Interviewer: The target, a PAAR domain-containing protein from Pseudomonas, is: MQQNYLLTISDLFLTRKGVRCGACSEVAILDDGVEVDRVVFSGKTTHFRRCYKGKPGLSAVITSGPGSIEMKPGLLGMTTDKVVGAYPV

The starting binder, a nanobody, is: EVQLVESGGGLVQTGDSLRLSCAASGSTSGISLMAWFRQAPGKQRELVARVLSDGTPYYADFAKVRFTISRDTAKQTVYLQMSSLRPEDTAVYYCAVFARARLYWGQGTQVTVSS

Predicted complex (target, then binder):
């Protein structure tokens, strides 16, 4: 069973001497707290969104680099309640 | 395996400060992230703040002004200094640690802010 997610990174940049520069951030995709995939965002942006397909109950966390990451279901076609170990970040 | 022990929660009044602590023990090598989350009754768990292994912090918007995250690498301990507490800060606060491809959670510490 597949679910569509919107995976959004915000504030992907480093600031050096008052200037915003490009950066690289690594994001772990988690299933029940365990990394099952890794996505790398590279560039300079305040807001960038991509689609991600995977099983229900996935979450995301930045493990390296700047910014914030959000992983939300894009279209809800399935229940995710009571999934053991699956937590939104 | 990483064990997390949170402390510092309690019942306080509006305007008070609290400092939460979370000590990581066990196989603590390879920690790339230490973080605080909170979950109020009937709400989803939400990020409060994180600090990466290079010391770089990030704060949720609601926490930017009133909360400070810090870590003591020698003790493998992460702190959350909370000031100017409000009733809407009432929640269970959870420590989280990401190490070696796995996210670990503490048991949570209750923070209750009365008006």
């Amino acid at each position: 069973m597949q679910q569509n997610y919107l995976l959004t990174i915000s504030d992907l940049f480093l600031t050096r001497k008052g200037v915003r520069c490009g950066a690289c951030s690594e994001v772990a995709i988690l299933d029940d707290g365990v990394e099952v995939d890794r996505v790398v965002f590279s560039g300079k942006t305040t807001h960038f969104r991509r689609c991600y397909k995977g099983k229900p109950g996935l979450s995301a966390v930045i493990t390296s680099g700047p910014g914030s990451i959000e992983m939300k279901p894009g279209l809800l076609g399935m229940t995710t309640d009571k999934v053991v170990g699956a937590y939104p970040v | 395996e990483v064990q997390l022990v949170e402390s510092g929660g309690g019942l306080v009044q509006t305007g008070d400060s609290l400092r939460l602590s979370c000590a990581a023990s066990g196989s603590t090598s390879g920690i790339s992230l230490m973080a605080w989350f909170r979950q109020a009754p009937g709400k989803q768990r939400e990020l409060v703040a994180r600090v990466l292994s290079d010391g770089t912090p990030y704060y949720a918007d609601f926490a930017k002004v009133r909360f400070t995250i810090s870590r003591d690498t020698a003790k493998q301990t992460v702190y959350l200094q909370m000031s100017s507490l409000r009733p809407e800060d009432t929640a269970v606060y959870y420590c989280a640690v990401f190490a070696r491809a796995r996210l670990y959670w503490g048991q949570g510490t209750q923070v209750t802010v009365s008006s």

Where do they meet?

Designer: On target strands carrying L30, E35 and V61 to S64, plus adjoining loops. Numbering the nanobody sequentially, its CDR2 residues R50, L52 and Y58 lie along the target's I62 to S68. In CDR3, F98 rests on the target's A28, L30, E35, V61 and T63, while A101 and L103 form backbone hydrogen bonds with its E35 and G33. All structures and binding outcomes here are computed, not measured.

Interviewer: Each mutant is compared with the parent sequence, the best binder so far. Is S32T, in CDR1, positive, negative or null for affinity?

Designer: Null, the prediction says. Serine only grazes the target's T63, and threonine makes no lasting contact. The parent stays.

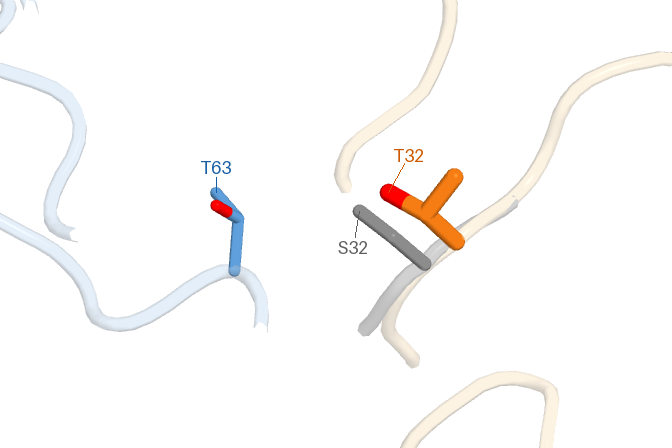
S32T beside target T63, with the old side chain gray, the new one orange and target residues blue. Only one of the repeated predictions is pictured each time, with dashes for its possible hydrogen bonds; the text follows the consensus of the predictions, so the two can differ.

Interviewer: Is R50W a help, a hindrance or neither?

Designer: A large predicted hindrance. Arginine lies against the target's I62 and hydrogen-bonds to its G67 backbone. With tryptophan, no reliable complex emerges. A rigid ring probably cannot reproduce arginine's long, flexible reach.

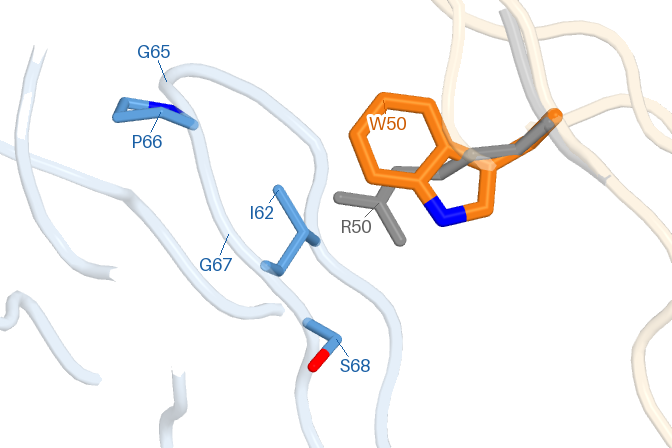
R50W overlaid on the parent's pose, near target I62 and G65 to S68.

Interviewer: Is binding diminished by R50P with L103E?

Designer: Yes, greatly in the prediction, which settles on no arrangement. Proline cannot donate arginine's hydrogen bond, and glutamate puts charge where leucine covered the target's L30 and G33. Either could be responsible.

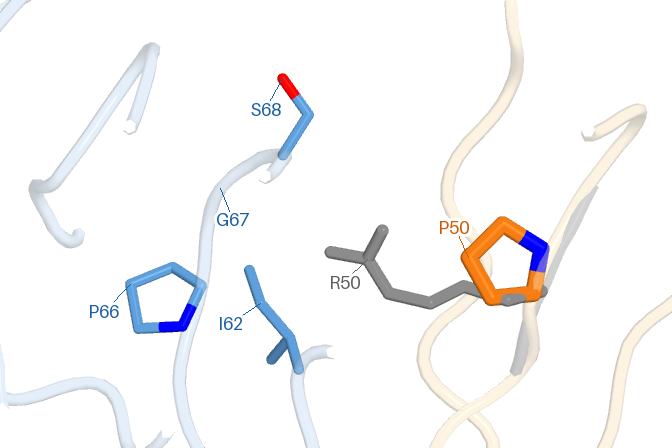
R50P overlaid on the parent's pose, near target I62 and P66 to S68.

Interviewer: Does the L33F, A101R mutant bind more tightly or more loosely?

Designer: More tightly, as modelled, so it becomes the parent sequence. In CDR1, leucine only brushed the target's V61 and I62, whereas phenylalanine sits against V61 and T63. R101 keeps the backbone bond to target E35 and adds side-chain packing there. The binder's Y58 also shifts onto target G65 and P66. Both larger residues may fill spare room, but I cannot divide the credit.

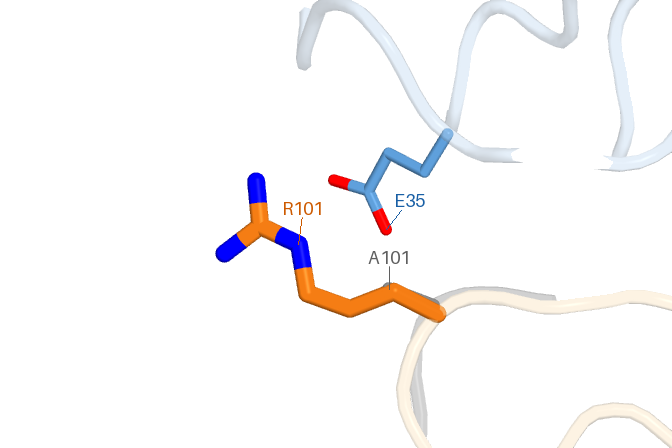
A101R beside target E35.

Interviewer: Judge F98V with R101K: does binding drop?

Designer: Yes, it is predicted to drop steeply, with no dependable placement. Valine removes the ring covering the target's L30 and T63. Lysine keeps the positive charge beside its E35, so I suspect the valine more.

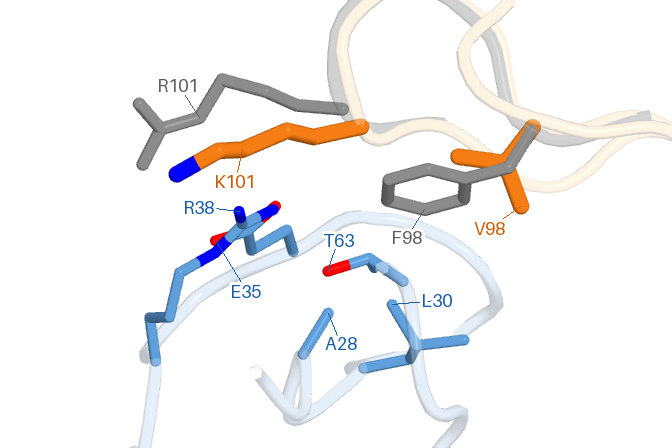
F98V and R101K overlaid on the parent's pose, near target L30, E35 and T63.

Interviewer: How do you rate F98L alone?

Designer: Strongly negative for predicted affinity. Leucine retains the target's T63 but loses L30. Being hydrophobic seems insufficient without the breadth of a ring.

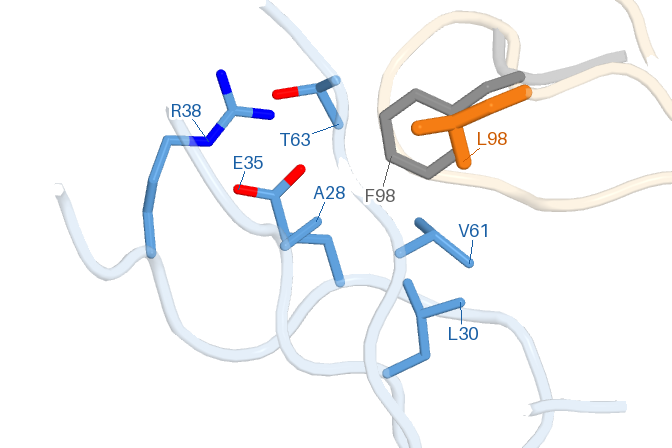
F98L near target L30, V61 and T63.

Interviewer: What is your verdict on Y58T with R101K?

Designer: Neither help nor hindrance, computationally, and the parent stays. Threonine gives up tyrosine's packing on the target's G65 and P66 and just skims G67, while the binder's L52 gains contact with target S64 and G65, perhaps compensating. Lysine preserves arginine's contacts with target E35.

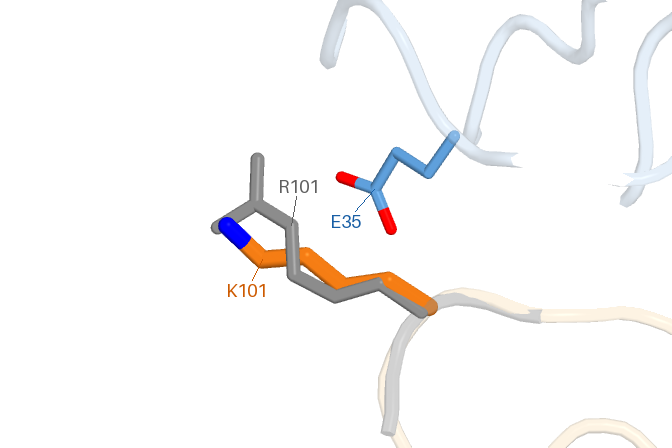
R101K beside target E35.

Interviewer: Does F33H weaken binding?

Designer: Yes, severely in the model. Histidine trades packing on the target's V61 and T63 for a hydrogen bond to its I62 backbone. Even a new salt bridge from the binder's R101 to target E35 does not compensate. This spot apparently prefers nonpolar cover.

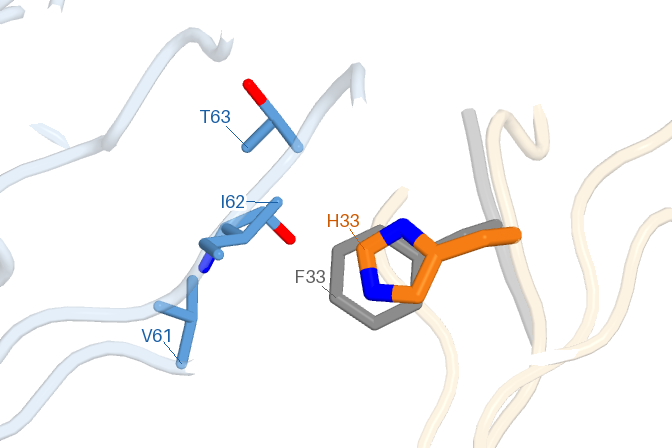
F33H beside target V61, I62 and T63.

Interviewer: Tighter or looser with R50T and R101H?

Designer: Much looser, by prediction. Threonine loses the target's I62 and the hydrogen bonds to its G65 and G67 backbone. Histidine keeps the contacts with target E35 and adds a hydrogen bond, so the shortened residue 50 is the likelier cause.

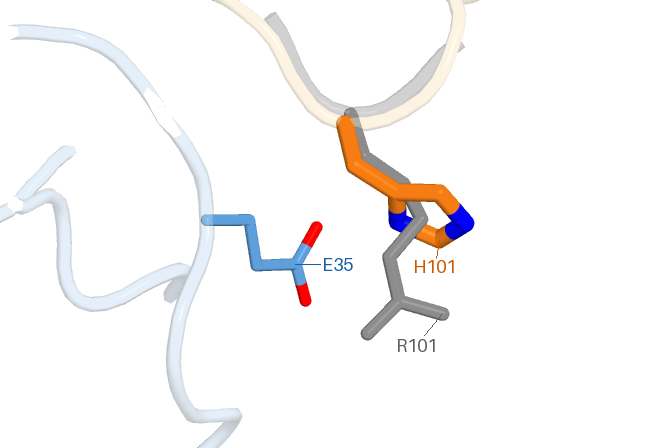
R101H beside target E35.

Interviewer: Does binding fall with S32T plus P57I?

Designer: No, predicted binding climbs, and both mutations enter the parent sequence. T32 now grazes the target's T63, and the binder's F98 regains target A28. Position 57, in CDR2, has no lasting contact before or after, so the contacts explain little. Replacing proline might relax the loop, but that mutation is never tested alone.

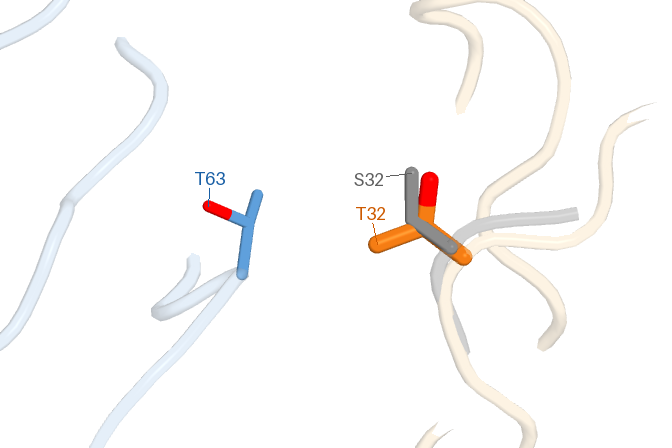
S32T beside target T63.

Interviewer: Positive, negative or null for F33I with R101A?

Designer: Very negative, the model suggests. Isoleucine holds the target's T63 but loses V61. Alanine keeps the backbone bond to target E35 without the packing. Both trim the interface, and their effects cannot be separated.

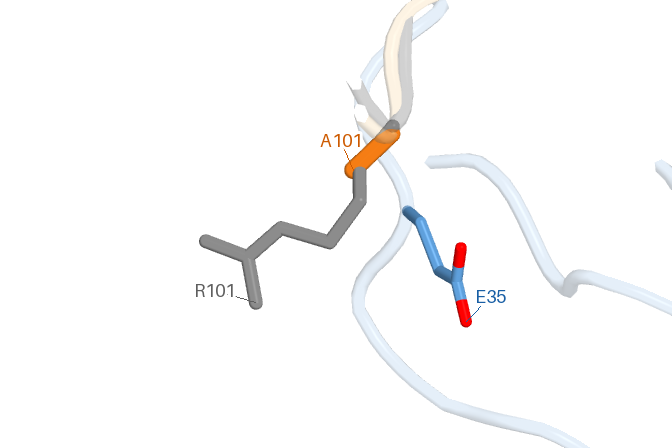
R101A beside target E35.

Interviewer: Does L52E help or hinder?

Designer: It is expected to help, and it joins the parent sequence. Glutamate preserves leucine's packing on the target's S64 and adds a hydrogen bond to its G65 backbone. Glycine leaves the backbone accessible, which plausibly suits a long polar side chain.

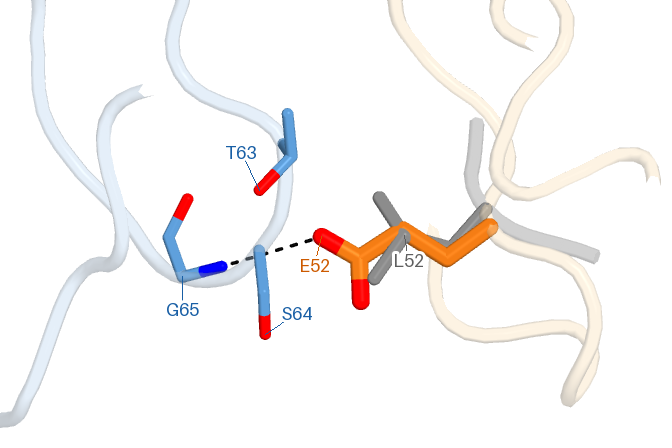
L52E beside target T63, S64 and G65.

Interviewer: Is binding reduced by F98Y with A99V?

Designer: No, predicted binding is about level, so neither is kept. Tyrosine still covers the target's A28, V61 and T63, picks up L30, and hydrogen-bonds to E35 where phenylalanine packed. Position 99 stays clear of the target. A similar ring seems tolerated.

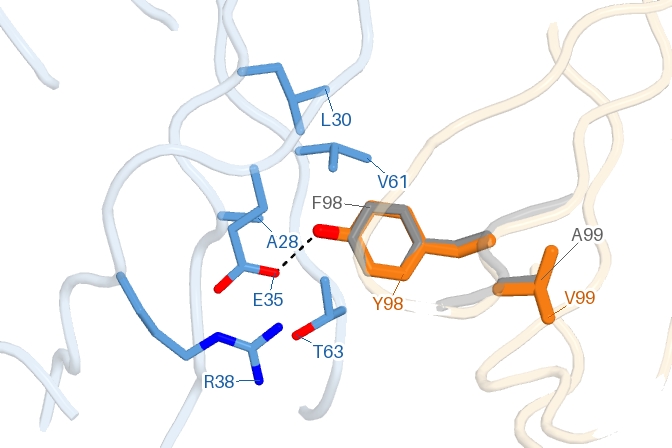
F98Y and A99V near target A28, L30, E35, V61 and T63.

Interviewer: Is the R50P, R101P mutant a tighter or looser binder?

Designer: Far looser in the prediction, with no convincing complex. Proline at 50 removes the side chain reaching the target's I62 and G65. At 101 it removes the backbone NH, which may disrupt the pairing with target E35.

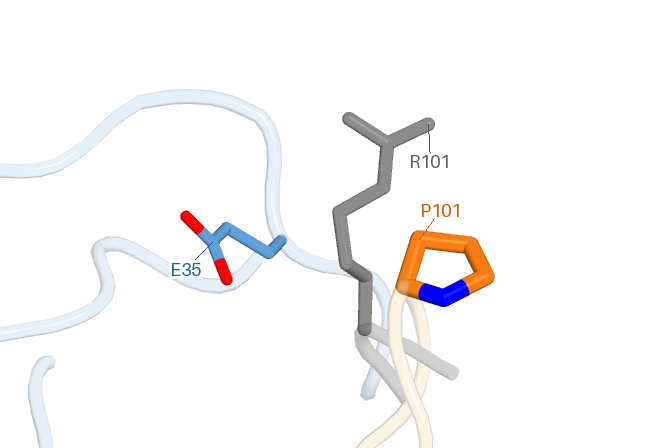
R101P beside target E35.

Interviewer: Judge R50F with F98Y: any drop?

Designer: Yes, a large computed drop, and the binder's position becomes uncertain. Tyrosine at 98 was tolerated alongside A99V, which points toward R50F. Phenylalanine cannot replace arginine's hydrogen bond to the target's G65 backbone.

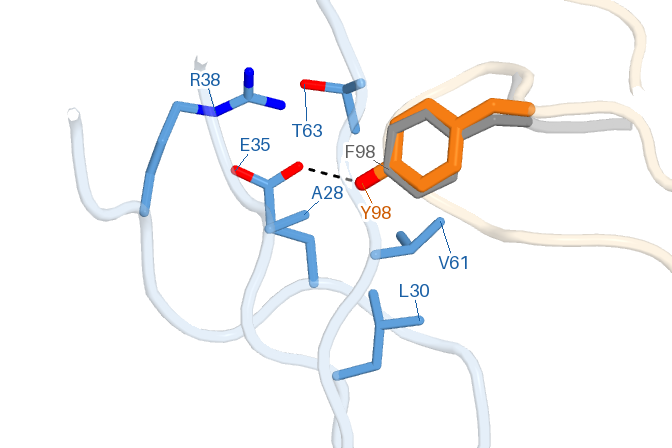
F98Y near target A28, L30, E35, V61 and T63.

Interviewer: How would you rate Y58S with F98W?

Designer: Sharply negative, as predicted. Serine only skirts the target's G65 to G67, and the binder's E52 loses its packing on target S64. Tryptophan keeps phenylalanine's contacts and adds target L30. Either CDR2 loosens or the larger ring fits awkwardly; the contacts cannot decide.

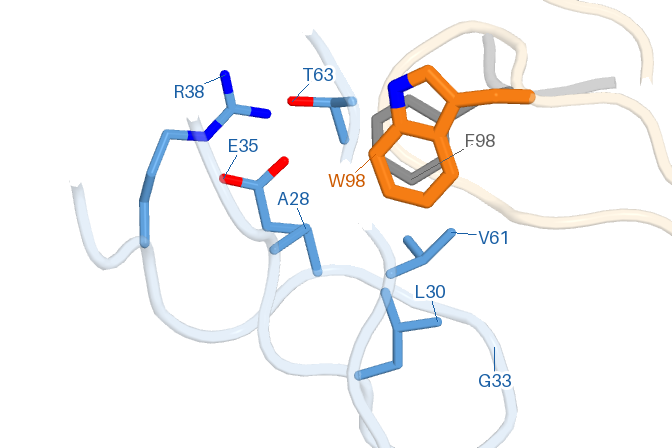
F98W near target A28, L30, E35, V61 and T63.

Interviewer: Help or hindrance: Y58F with F98L?

Designer: A hindrance, in the model. F58 keeps the target's G65 and P66 and adds L14. L98, however, retains only T63, giving up the target's A28, E35 and V61, which probably matters more.

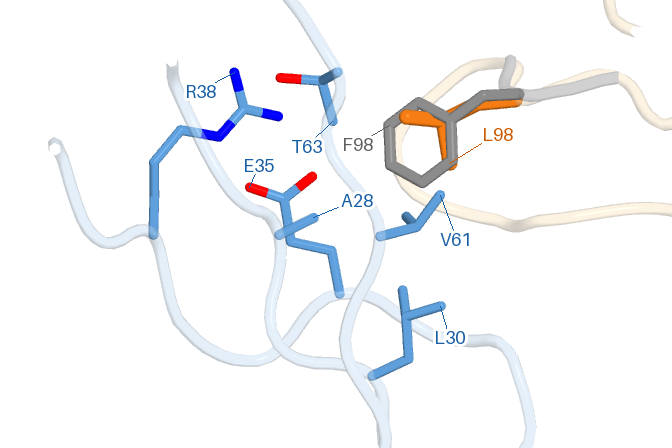
F98L near target A28, E35, V61 and T63.

Interviewer: Does F98L alone diminish binding in this parent?

Designer: Yes, predicted binding is diminished, though less drastically than in the earlier parent. Again leucine holds only the target's T63. That mutation is therefore enough to produce a loss without Y58F.

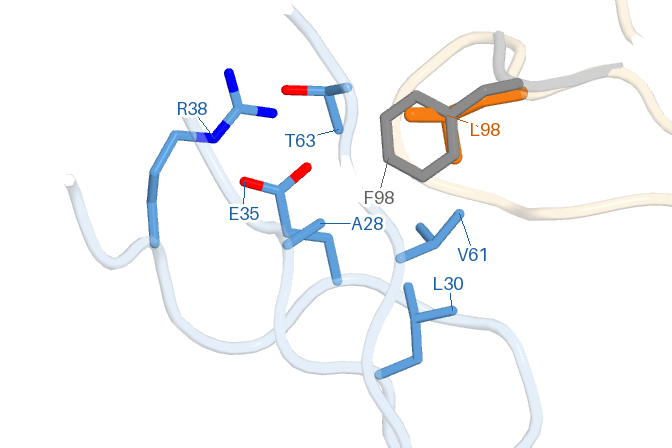
F98L beside target A28, L30, E35, V61 and T63.

Interviewer: More tightly or more loosely with Y58N and R102P?

Designer: Much more loosely, the prediction says, and no trustworthy arrangement appears. Asparagine removes the ring over the target's G65 and P66. Proline replaces an arginine lying against target V34 and may distort CDR3 between its two backbone bonds. Neither is isolated.

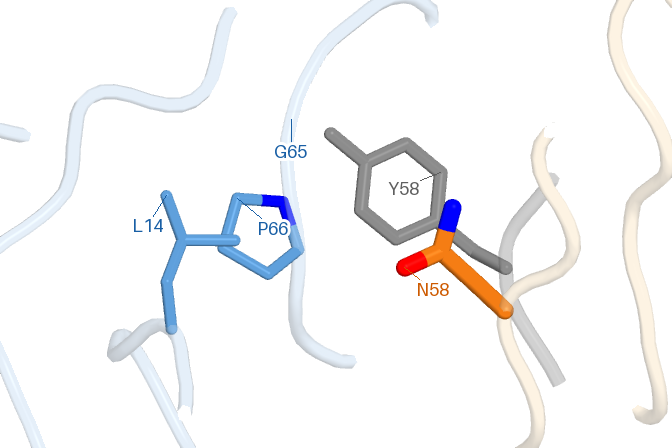
Y58N near target L14, G65 and P66.

Interviewer: Which design comes out best overall?

Designer: The one carrying S32T, L33F, L52E, P57I and A101R. Its predicted binding is far better than the starting binder's, and its interface is modelled with confidence: EVQLVESGGGLVQTGDSLRLSCAASGSTSGITFMAWFRQAPGKQRELVARVESDGTIYYADFAKVRFTISRDTAKQTVYLQMSSLRPEDTAVYYCAVFARRRLYWGQGTQVTVSS

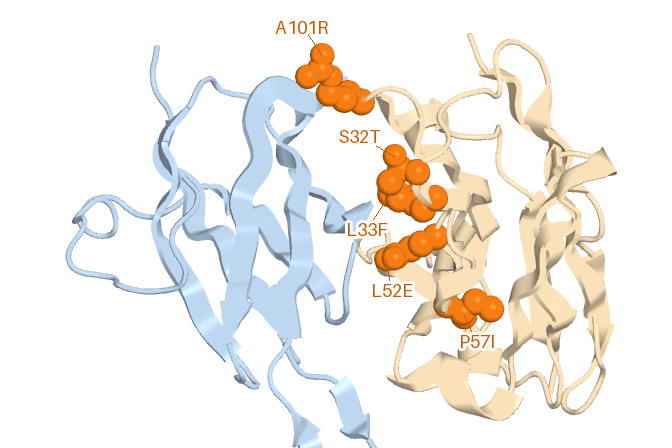
The final complex, with the target pale blue, the binder pale orange and side chains that differ from the start as orange spheres.

Interviewer: What does this target want from a binder?

Designer: The predictions favor aromatic cover on its strands: phenylalanine at binder position 33 over target V61 and T63, and phenylalanine, or perhaps tyrosine, at 98 across target A28, E35, V61 and T63. At the target's G65, they favor long polar side chains that reach the backbone, namely R50 and E52. The binder's Y58 covers target G65 and P66, though its ring appears less essential.

In CDR3, they favor keeping the backbone bonds from binder 101 and 103 to target E35 and G33, with arginine or lysine at 101 and leucine at 103 against target L30. T32 and I57 are favored as a pair, for unclear reasons.

They disfavor every tested replacement of R50, histidine at 33 and aliphatic residues at 98. Prolines at 101 or 102 are also suspect, though seen only with other mutations. An added hydrogen bond looks useful when the existing packing survives, as with L52E, and a poor trade when that packing is lost, as with F33H.